The target is a DUF3151 domain-containing protein from Actinomycetes.

Target sequence: MEKKDLLAPPPVKLPEEPDLTAATPEDAAIAHPASPTVWAELAELALERHDAPTVAYAYARTGYHRGLDMLRKNGWKGWGPVPFSHEPNRGVLRAIAALAKAAHLIGEEDEYERLTTMLVDADPSVAEELLR

Starting minibinder sequence: SKKKKKEKEEEEKEEEIKRLKRLIRPYERKLERYKDFMKESKKKEDRNELKKKIQKLKKQIKKLEEKIDDIKN

Modelled complex:
């Protein structure tokens, strides 16, 4: 490991997603199941509607894993910057935040702590906003 | 009743304070790591970048602490 990696790896910048436009958020997820964004959208809607917390959890967990797969494929080393200002990164950050909220709602506090730590590590400037 | 409504408002304030305190923890951990990196760093450019990152984290923590103070007032 080079010495400059102790300070932080370079920011991860995910590639552009395809056009995710669809008649409903569910249709978007059916059309683009590998997109972290479509699953984050579903999770956020479930939280907003106060659906069963396990529904939000399932959607967010799917977006989280899709997003981590993309992060790893694009140089993420398990830590370091994933800037929200880069629009293609927003899906995975939203999924992480939604999963943290859902984990808290079901009482999975160790997972909440792990996820909020991950989110702050990725982009501390937006973590509070995304976790509201 | 007024009493019941005021009790609900106090409960909501206490929960928001707890939420903000939980959120401060990961910022403090990241700040501690950067301070440790500062102890090991010898290059002026690396130290200057770490100082900027440390100041940014302190500002974020201060914002969260100010939100807690505002709720208590």
């Amino acid at each position: 490991m080079e010495k400059k990696d102790l300070l932080a790896p370079p920011p991860v910048k995910l590639p552009e997603e395809p056009d995710l436009t669809a008649a409903t958020p569910e249709d978007a997820a059916i059309a683009h199941p590998a997109s972290p964004t479509v699953w984050a959208e579903l999770a956020e809607l479930a939280l907003e509607r106060h659906d069963a917390p396990t529904v939000a959890y399932a959607y967010a967990r799917t977006g989280y894993h899709r997003g981590l797969d993309m992060l790893r494929k694009n140089g993420w080393k398990g830590w370091g910057p994933v800037p929200f200002s880069h629009e293609p990164n927003r899906g995975v950050l939203r999924a992480i935040a939604a999963l943290a909220k859902a984990a808290h709602l079901i009482g999975e506090e160790d997972e909440y702590e792990r996820l909020t730590t991950m989110l702050v590590d990725a982009d501390p400037s937006v973590a509070e906003e995304l976790l509201r | 009743s007024k009493k019941k409504k005021k009790e609900k408002e106090e409960e909501e304030k206490e929960e928001e304070i707890k939420r903000l305190k939980r959120l401060i923890r990961p910022y403090e951990r990241k700040l501690e790591r950067y301070k440790d990196f500062m102890k090991e760093s010898k290059k002026k450019e690396d130290r200057n970048e770490l100082k900027k990152k440390i100041q940014k984290l302190k500002k974020q923590i201060k914002k969260l602490e100010e939100k807690i103070d505002d709720i208590k007032n």

Every structure and outcome here is a computed prediction, with no laboratory measurement behind it.

The first candidate, Y27W, ranks far lower than the starting design, which remains the baseline. Tyr27, in the binder's first helix, rests against the target's Val120 and Pro124 and hydrogen-bonds to the Pro124 backbone. Tryptophan is bulkier and lacks the hydroxyl, so it probably cannot reproduce that fit, and the model finds no reliable placement for the binder.

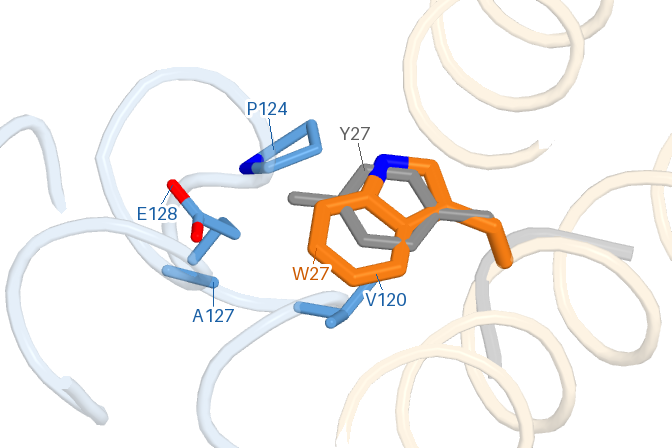
Y27W beside the target's Val120, Pro124, Ala127 and Glu128, with the old side chain in gray, the new one in orange and target residues in blue. Only one of the repeated predictions is pictured each time, with dashes for its possible hydrogen bonds; a bond that most other predictions lack is treated as absent in the text.

P26N is predicted to impair binding. The binder's Pro26 lies against Thr116, Thr117 and Val120 on a target helix, whose methyl groups seem to suit a compact, nonpolar ring better than a polar amide. With asparagine, the binding geometry becomes uncertain.

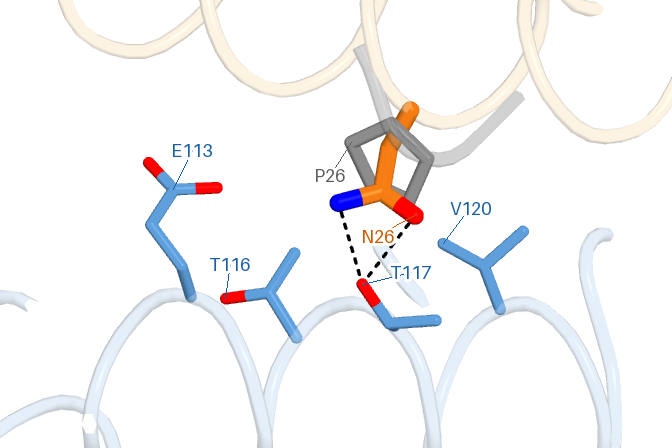
P26N with the target's Glu113, Thr116, Thr117 and Val120.

P26G+L57F brings a large predicted loss. Glycine removes the ring that covers that same patch, while phenylalanine adds bulk in the binder's second helix, where Leu57 only grazes the target's Pro124. Either could explain why no dependable complex emerges.

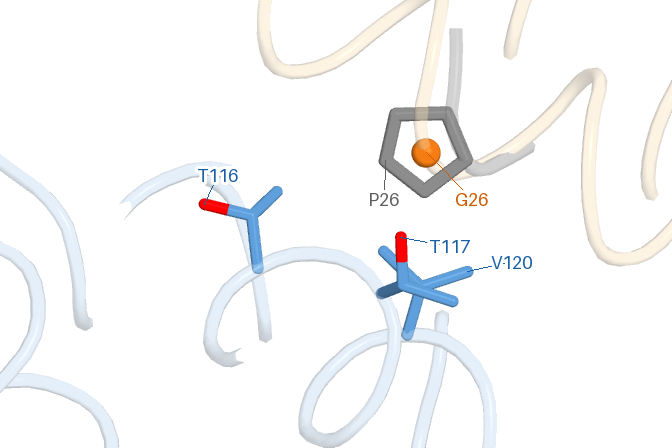
P26G with the target's Thr116, Thr117 and Val120.

R33V+K67S leaves the ranking essentially unchanged, and the baseline stays. The binder gives up salt bridges from Arg33 to the target's Asp121 and from Lys67 to its Glu128, and neither new residue holds a contact. Exposed salt bridges often contribute little, and removing Lys67 may also relieve repulsion from the target's Arg132.

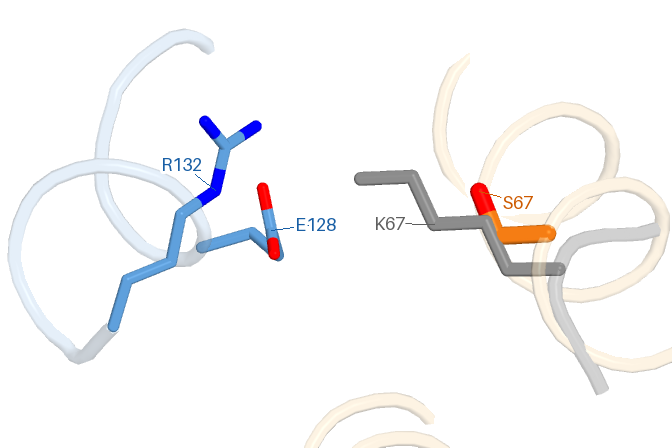
K67S with the target's Glu128 and Arg132.

R22H+L23P is predicted to diminish binding sharply. In the baseline, the binder's Arg22 hydrogen-bonds to the target's His104 and leans on its Tyr112, while Leu23 lies along its Glu128. Histidine has less reach, and proline can distort a helix by removing a backbone hydrogen bond. The candidate has no trustworthy pose, and the two effects cannot be separated.

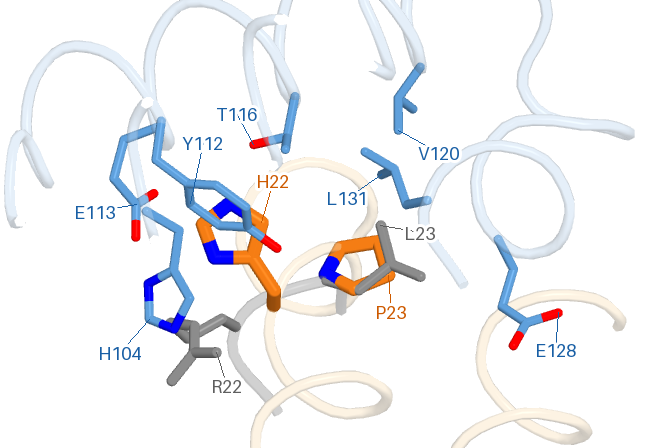
R22H+L23P laid onto the earlier design's pose, with the target's His104, Tyr112, Glu113, Thr116, Val120, Glu128 and Leu131.

L64R ranks lower. Leu64, in the binder's second helix, sits against the target's Glu128, so arginine might seem a natural partner, yet its introduction leaves the docking uncertain. The binder's Arg19 and Lys67 already pair with that glutamate, and nonpolar packing may be worth more than another positive charge.

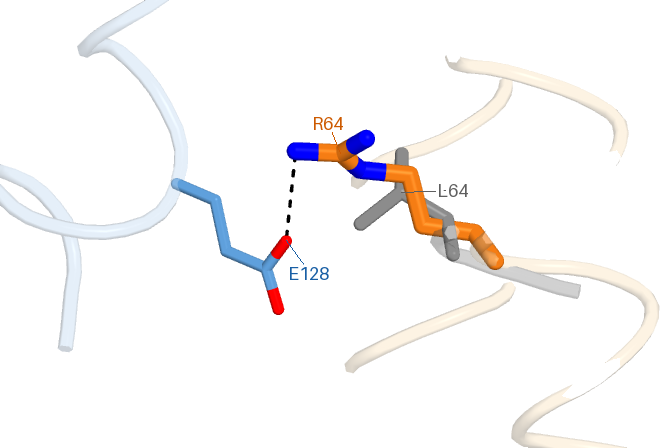
L64R with the target's Glu128.

With L23H+P26E, the result is a predicted loss and no well-defined complex. Both edits put polar groups where the binder had nonpolar contacts, at the target's Glu128 and its Thr116, Thr117 and Val120 patch. Shielding those groups from water would plausibly be costly, though neither edit is isolated.

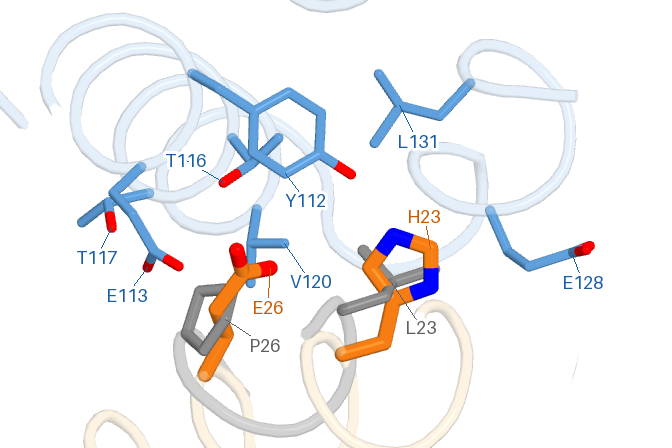
L23H+P26E laid onto the earlier design's pose, with the target's Tyr112, Glu113, Thr116, Thr117, Val120, Glu128 and Leu131.

R25L+Y34D is predicted to improve binding and becomes the baseline. The binder loses the salt bridge from Arg25 to the target's Glu113 and a glancing contact from Tyr34 to its Leu7. Neither replacement touches the target consistently, so these contacts do not explain the gain.

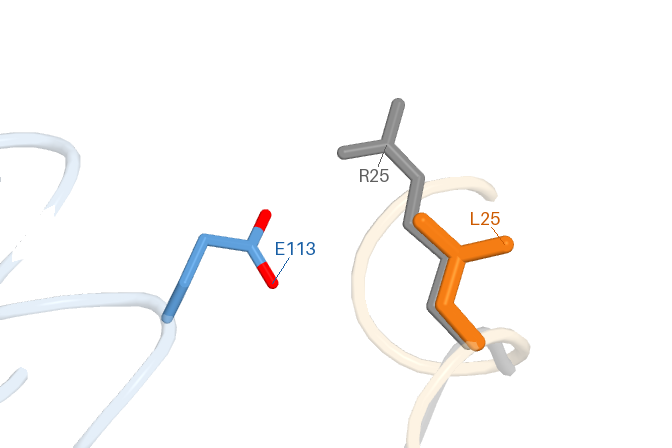
R25L with the target's Glu113.

K30R+F37M ranks below this new baseline. The binder's Lys30 had been resting on the target's Pro124, whereas arginine hydrogen-bonds to the backbone of Val120 and Asp121. Phe37 had lain against the target's Leu7 and Trp79, while methionine touches Leu6 and Leu7. Elsewhere, the binder's Asp46 reaches Leu7, but its Arg19 and Arg22 lose salt bridges to the target's Glu128 and Glu113. The new contacts apparently fail to make up for the old.

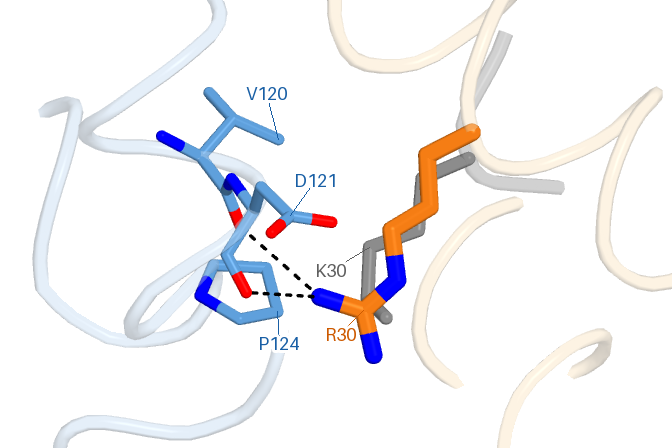
K30R with the target's Val120, Asp121 and Pro124.

E40G+Q60L yields a predicted gain, and both edits enter the baseline. The binder's Glu40 only brushed the target's Leu7, and glycine makes no lasting contact. In the second helix, Gln60 touched the target's Pro124, while leucine covers both Pro124 and Ser125. A nonpolar side chain against this loop is a plausible source of the gain, but the glycine may also contribute.

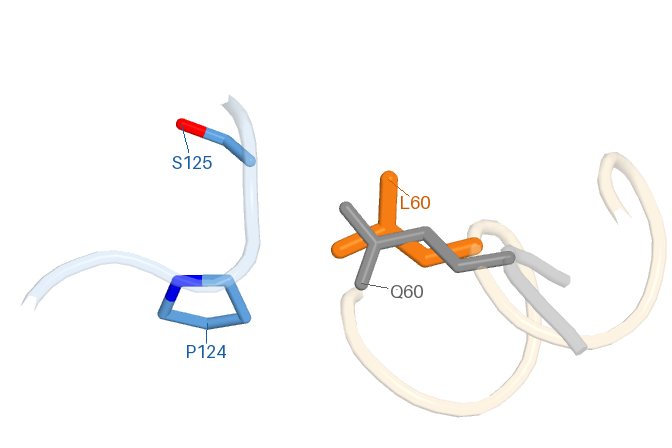
Q60L with the target's Pro124 and Ser125.

R33K+D46H has no appreciable predicted effect and is not kept. Lysine gives up the contacts of the binder's Arg33 with the target's Trp79 and Asp121. Histidine, replacing an aspartate that scarcely reached the target's Asp5, hydrogen-bonds to that residue and packs against it and Leu7. The binder's Arg22 also trades salt bridges to the target's Glu109 and Glu113 for its His104, among other shifts. Gains and losses may cancel.

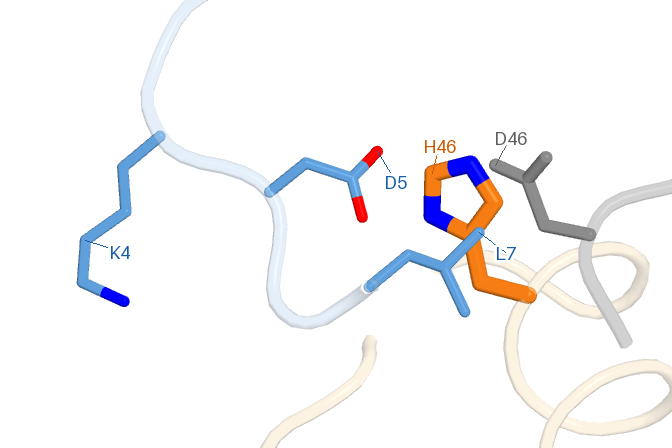
D46H with the target's Lys4, Asp5 and Leu7.

L23P+F37Y ranks far lower, with no reliable binding mode. Proline again replaces the binder leucine that lies on the target's Glu128, while tyrosine adds a hydroxyl to the ring that meets its Leu7 and Trp79. Helix distortion would fit both candidates containing L23P, though each carries another edit.

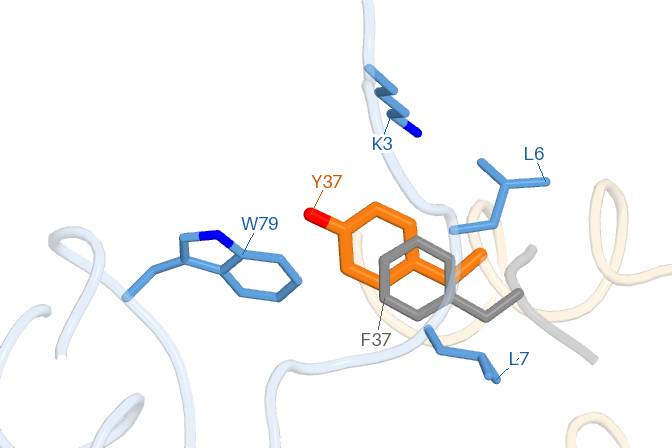
F37Y with the target's Lys3, Leu6, Leu7 and Trp79.

D46N is predicted to boost binding and joins the baseline. In place of aspartate's marginal contact with the target's Asp5, asparagine settles against its Leu7. Removing a negative charge near Asp5 probably helps this part of the binder's second helix approach the target. Histidine also removed that charge, but its larger ring or the accompanying R33K may have masked any benefit.

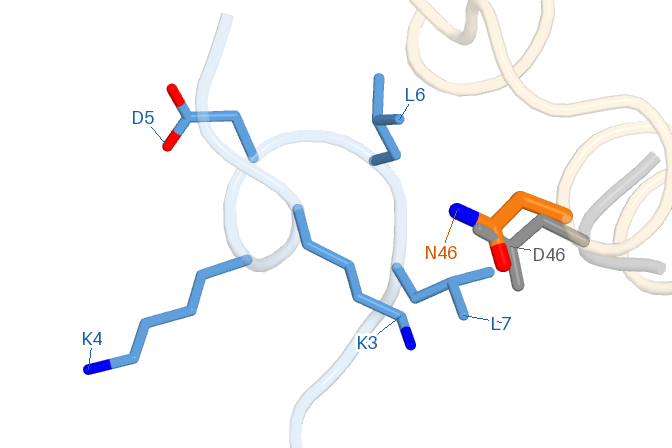
D46N with the target's Lys3, Lys4, Asp5, Leu6 and Leu7.

F37M+K43D ranks about level with the baseline, which is retained. Methionine exchanges the contact of the binder's Phe37 with the target's Trp79 for one with its Leu6, and the binder's Leu50 slips off Leu7. Position 43, in the binder's loop, holds no contact before or after. This tolerance hints that K30R drove the earlier loss with F37M, although the backgrounds differ.

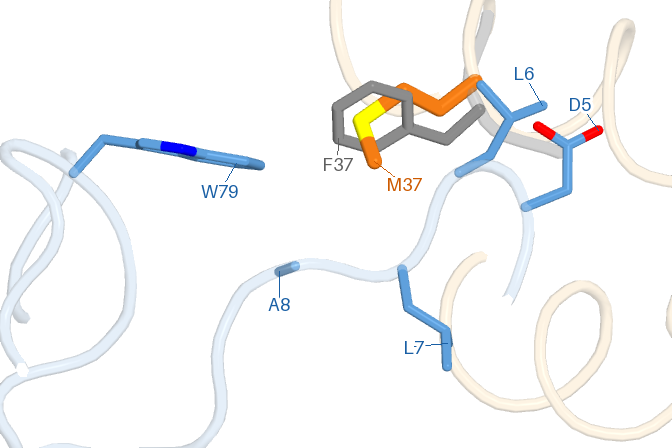
F37M with the target's Asp5, Leu6, Leu7, Ala8 and Trp79.

For R19Y+K43R, the predicted loss is large. The salt bridge from the binder's Arg19 to the target's Glu128 gives way to a tyrosine hydrogen bond with that residue's backbone. The new Arg43 just skims the target's Asp5, and the binder's Asn46 and Leu50 both leave its Leu7. Weakening at both ends of the interface could account for the drop.

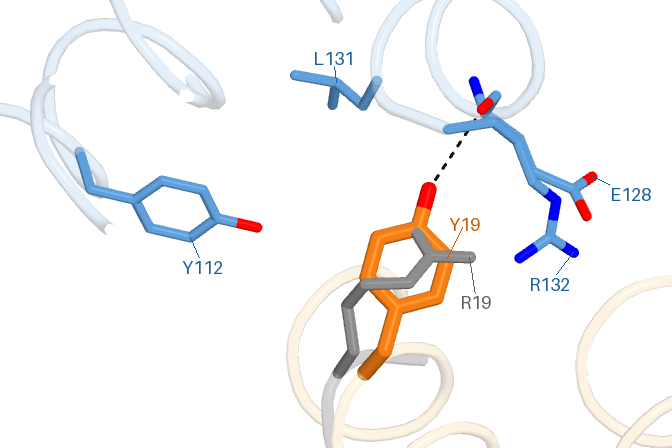
R19Y with the target's Tyr112, Glu128, Leu131 and Arg132.

L23Y+K56T is predicted to impair binding severely, leaving the binder's placement unresolved. Its Lys56 has only a faint contact with the target's Ser125, so suspicion falls more on position 23, where tyrosine may be too large for the space beside the target's Glu128.

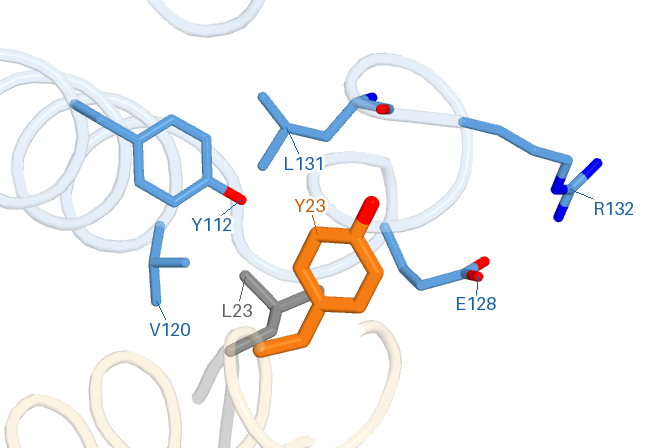
L23Y with the target's Tyr112, Val120, Glu128, Leu131 and Arg132.

Y27W, now made on the current baseline, again ranks far lower and gives no credible complex. The binder's Tyr27 still packs against the target's Val120 and Pro124 and bonds to the Pro124 backbone. The same result in two backgrounds suggests that this site depends on tyrosine's particular shape and hydroxyl.

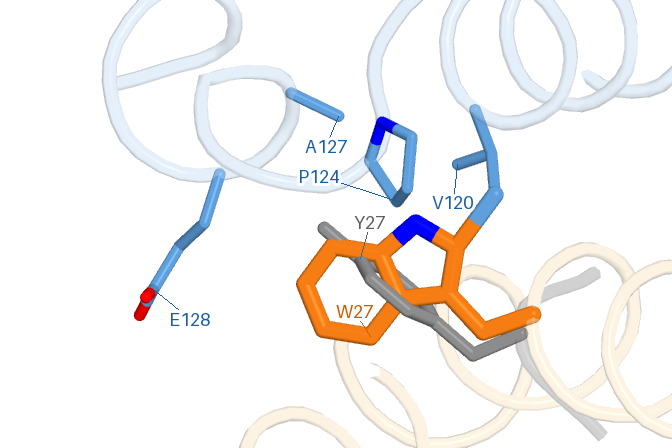
Y27W with the target's Val120, Pro124, Ala127 and Glu128.

R19Q+K67D is predicted to diminish binding greatly, and the pose becomes uncertain. The edits remove both of the binder's salt bridges to the target's Glu128 and put a negative charge nearby. Since K67S was tolerated in an earlier pair, losing Arg19 or adding the repulsive aspartate seems likelier to matter than losing Lys67 itself.

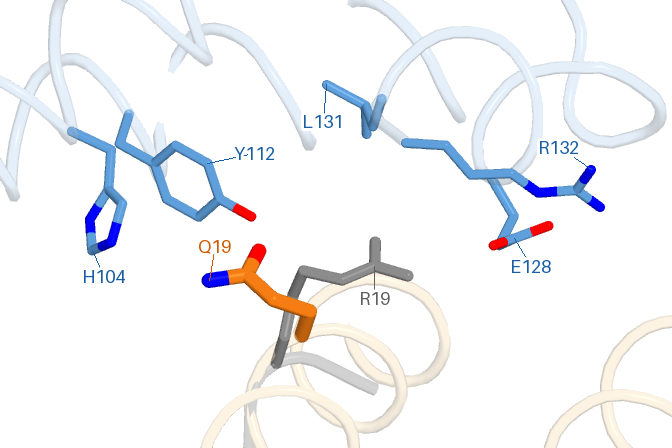
R19Q laid onto the earlier design's pose, with the target's His104, Tyr112, Glu128, Leu131 and Arg132.

The best design carries R25L+Y34D+E40G+D46N+Q60L. It ranks far higher than the starting design, and its interface is predicted with confidence.

Final sequence: SKKKKKEKEEEEKEEEIKRLKRLILPYERKLERDKDFMKGSKKKENRNELKKKIQKLKKLIKKLEEKIDDIKN

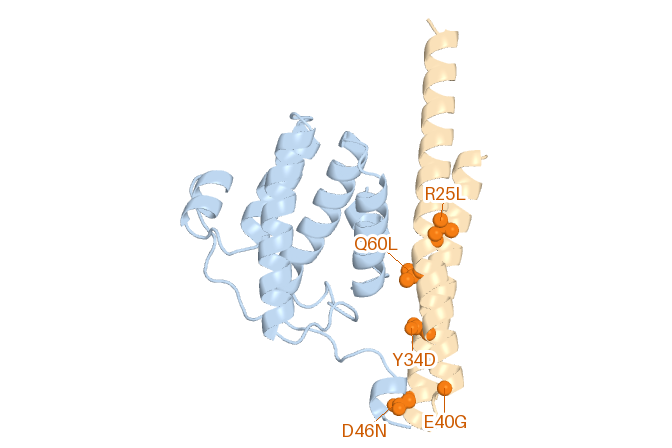
The whole final complex, with the target in pale blue, the binder in pale orange and side chains that differ from the start as orange spheres.

Against this target, the predictions favor a closely fitted, largely nonpolar center. The binder's Pro26 covers the target's Thr117 and Val120, and its Tyr27 packs on Val120 and Pro124 while supplying a backbone hydrogen bond. The binder's Lys30, Leu57 and Leu60 add further packing around that target proline. Beside the target's Glu128, the preferred arrangement is leucine at binder positions 23 and 64 and a positive charge at 19, with Arg22 reaching the target's Glu109, Tyr112 and Glu113.

At the other end, the predictions favor a small neutral amide at binder position 46, which joins Leu50 against the target's Leu7. Binder position 37 appears to accept phenylalanine or methionine, and the salt bridges from positions 25, 33 and 67 look dispensable, though all were edited in pairs. The clearest things to avoid are tryptophan at 27, asparagine at 26 and arginine at 64. Paired edits also argue against glycine or glutamate at 26, against proline, histidine or tyrosine at 23, and against stripping away the positive charge around the target's Glu128.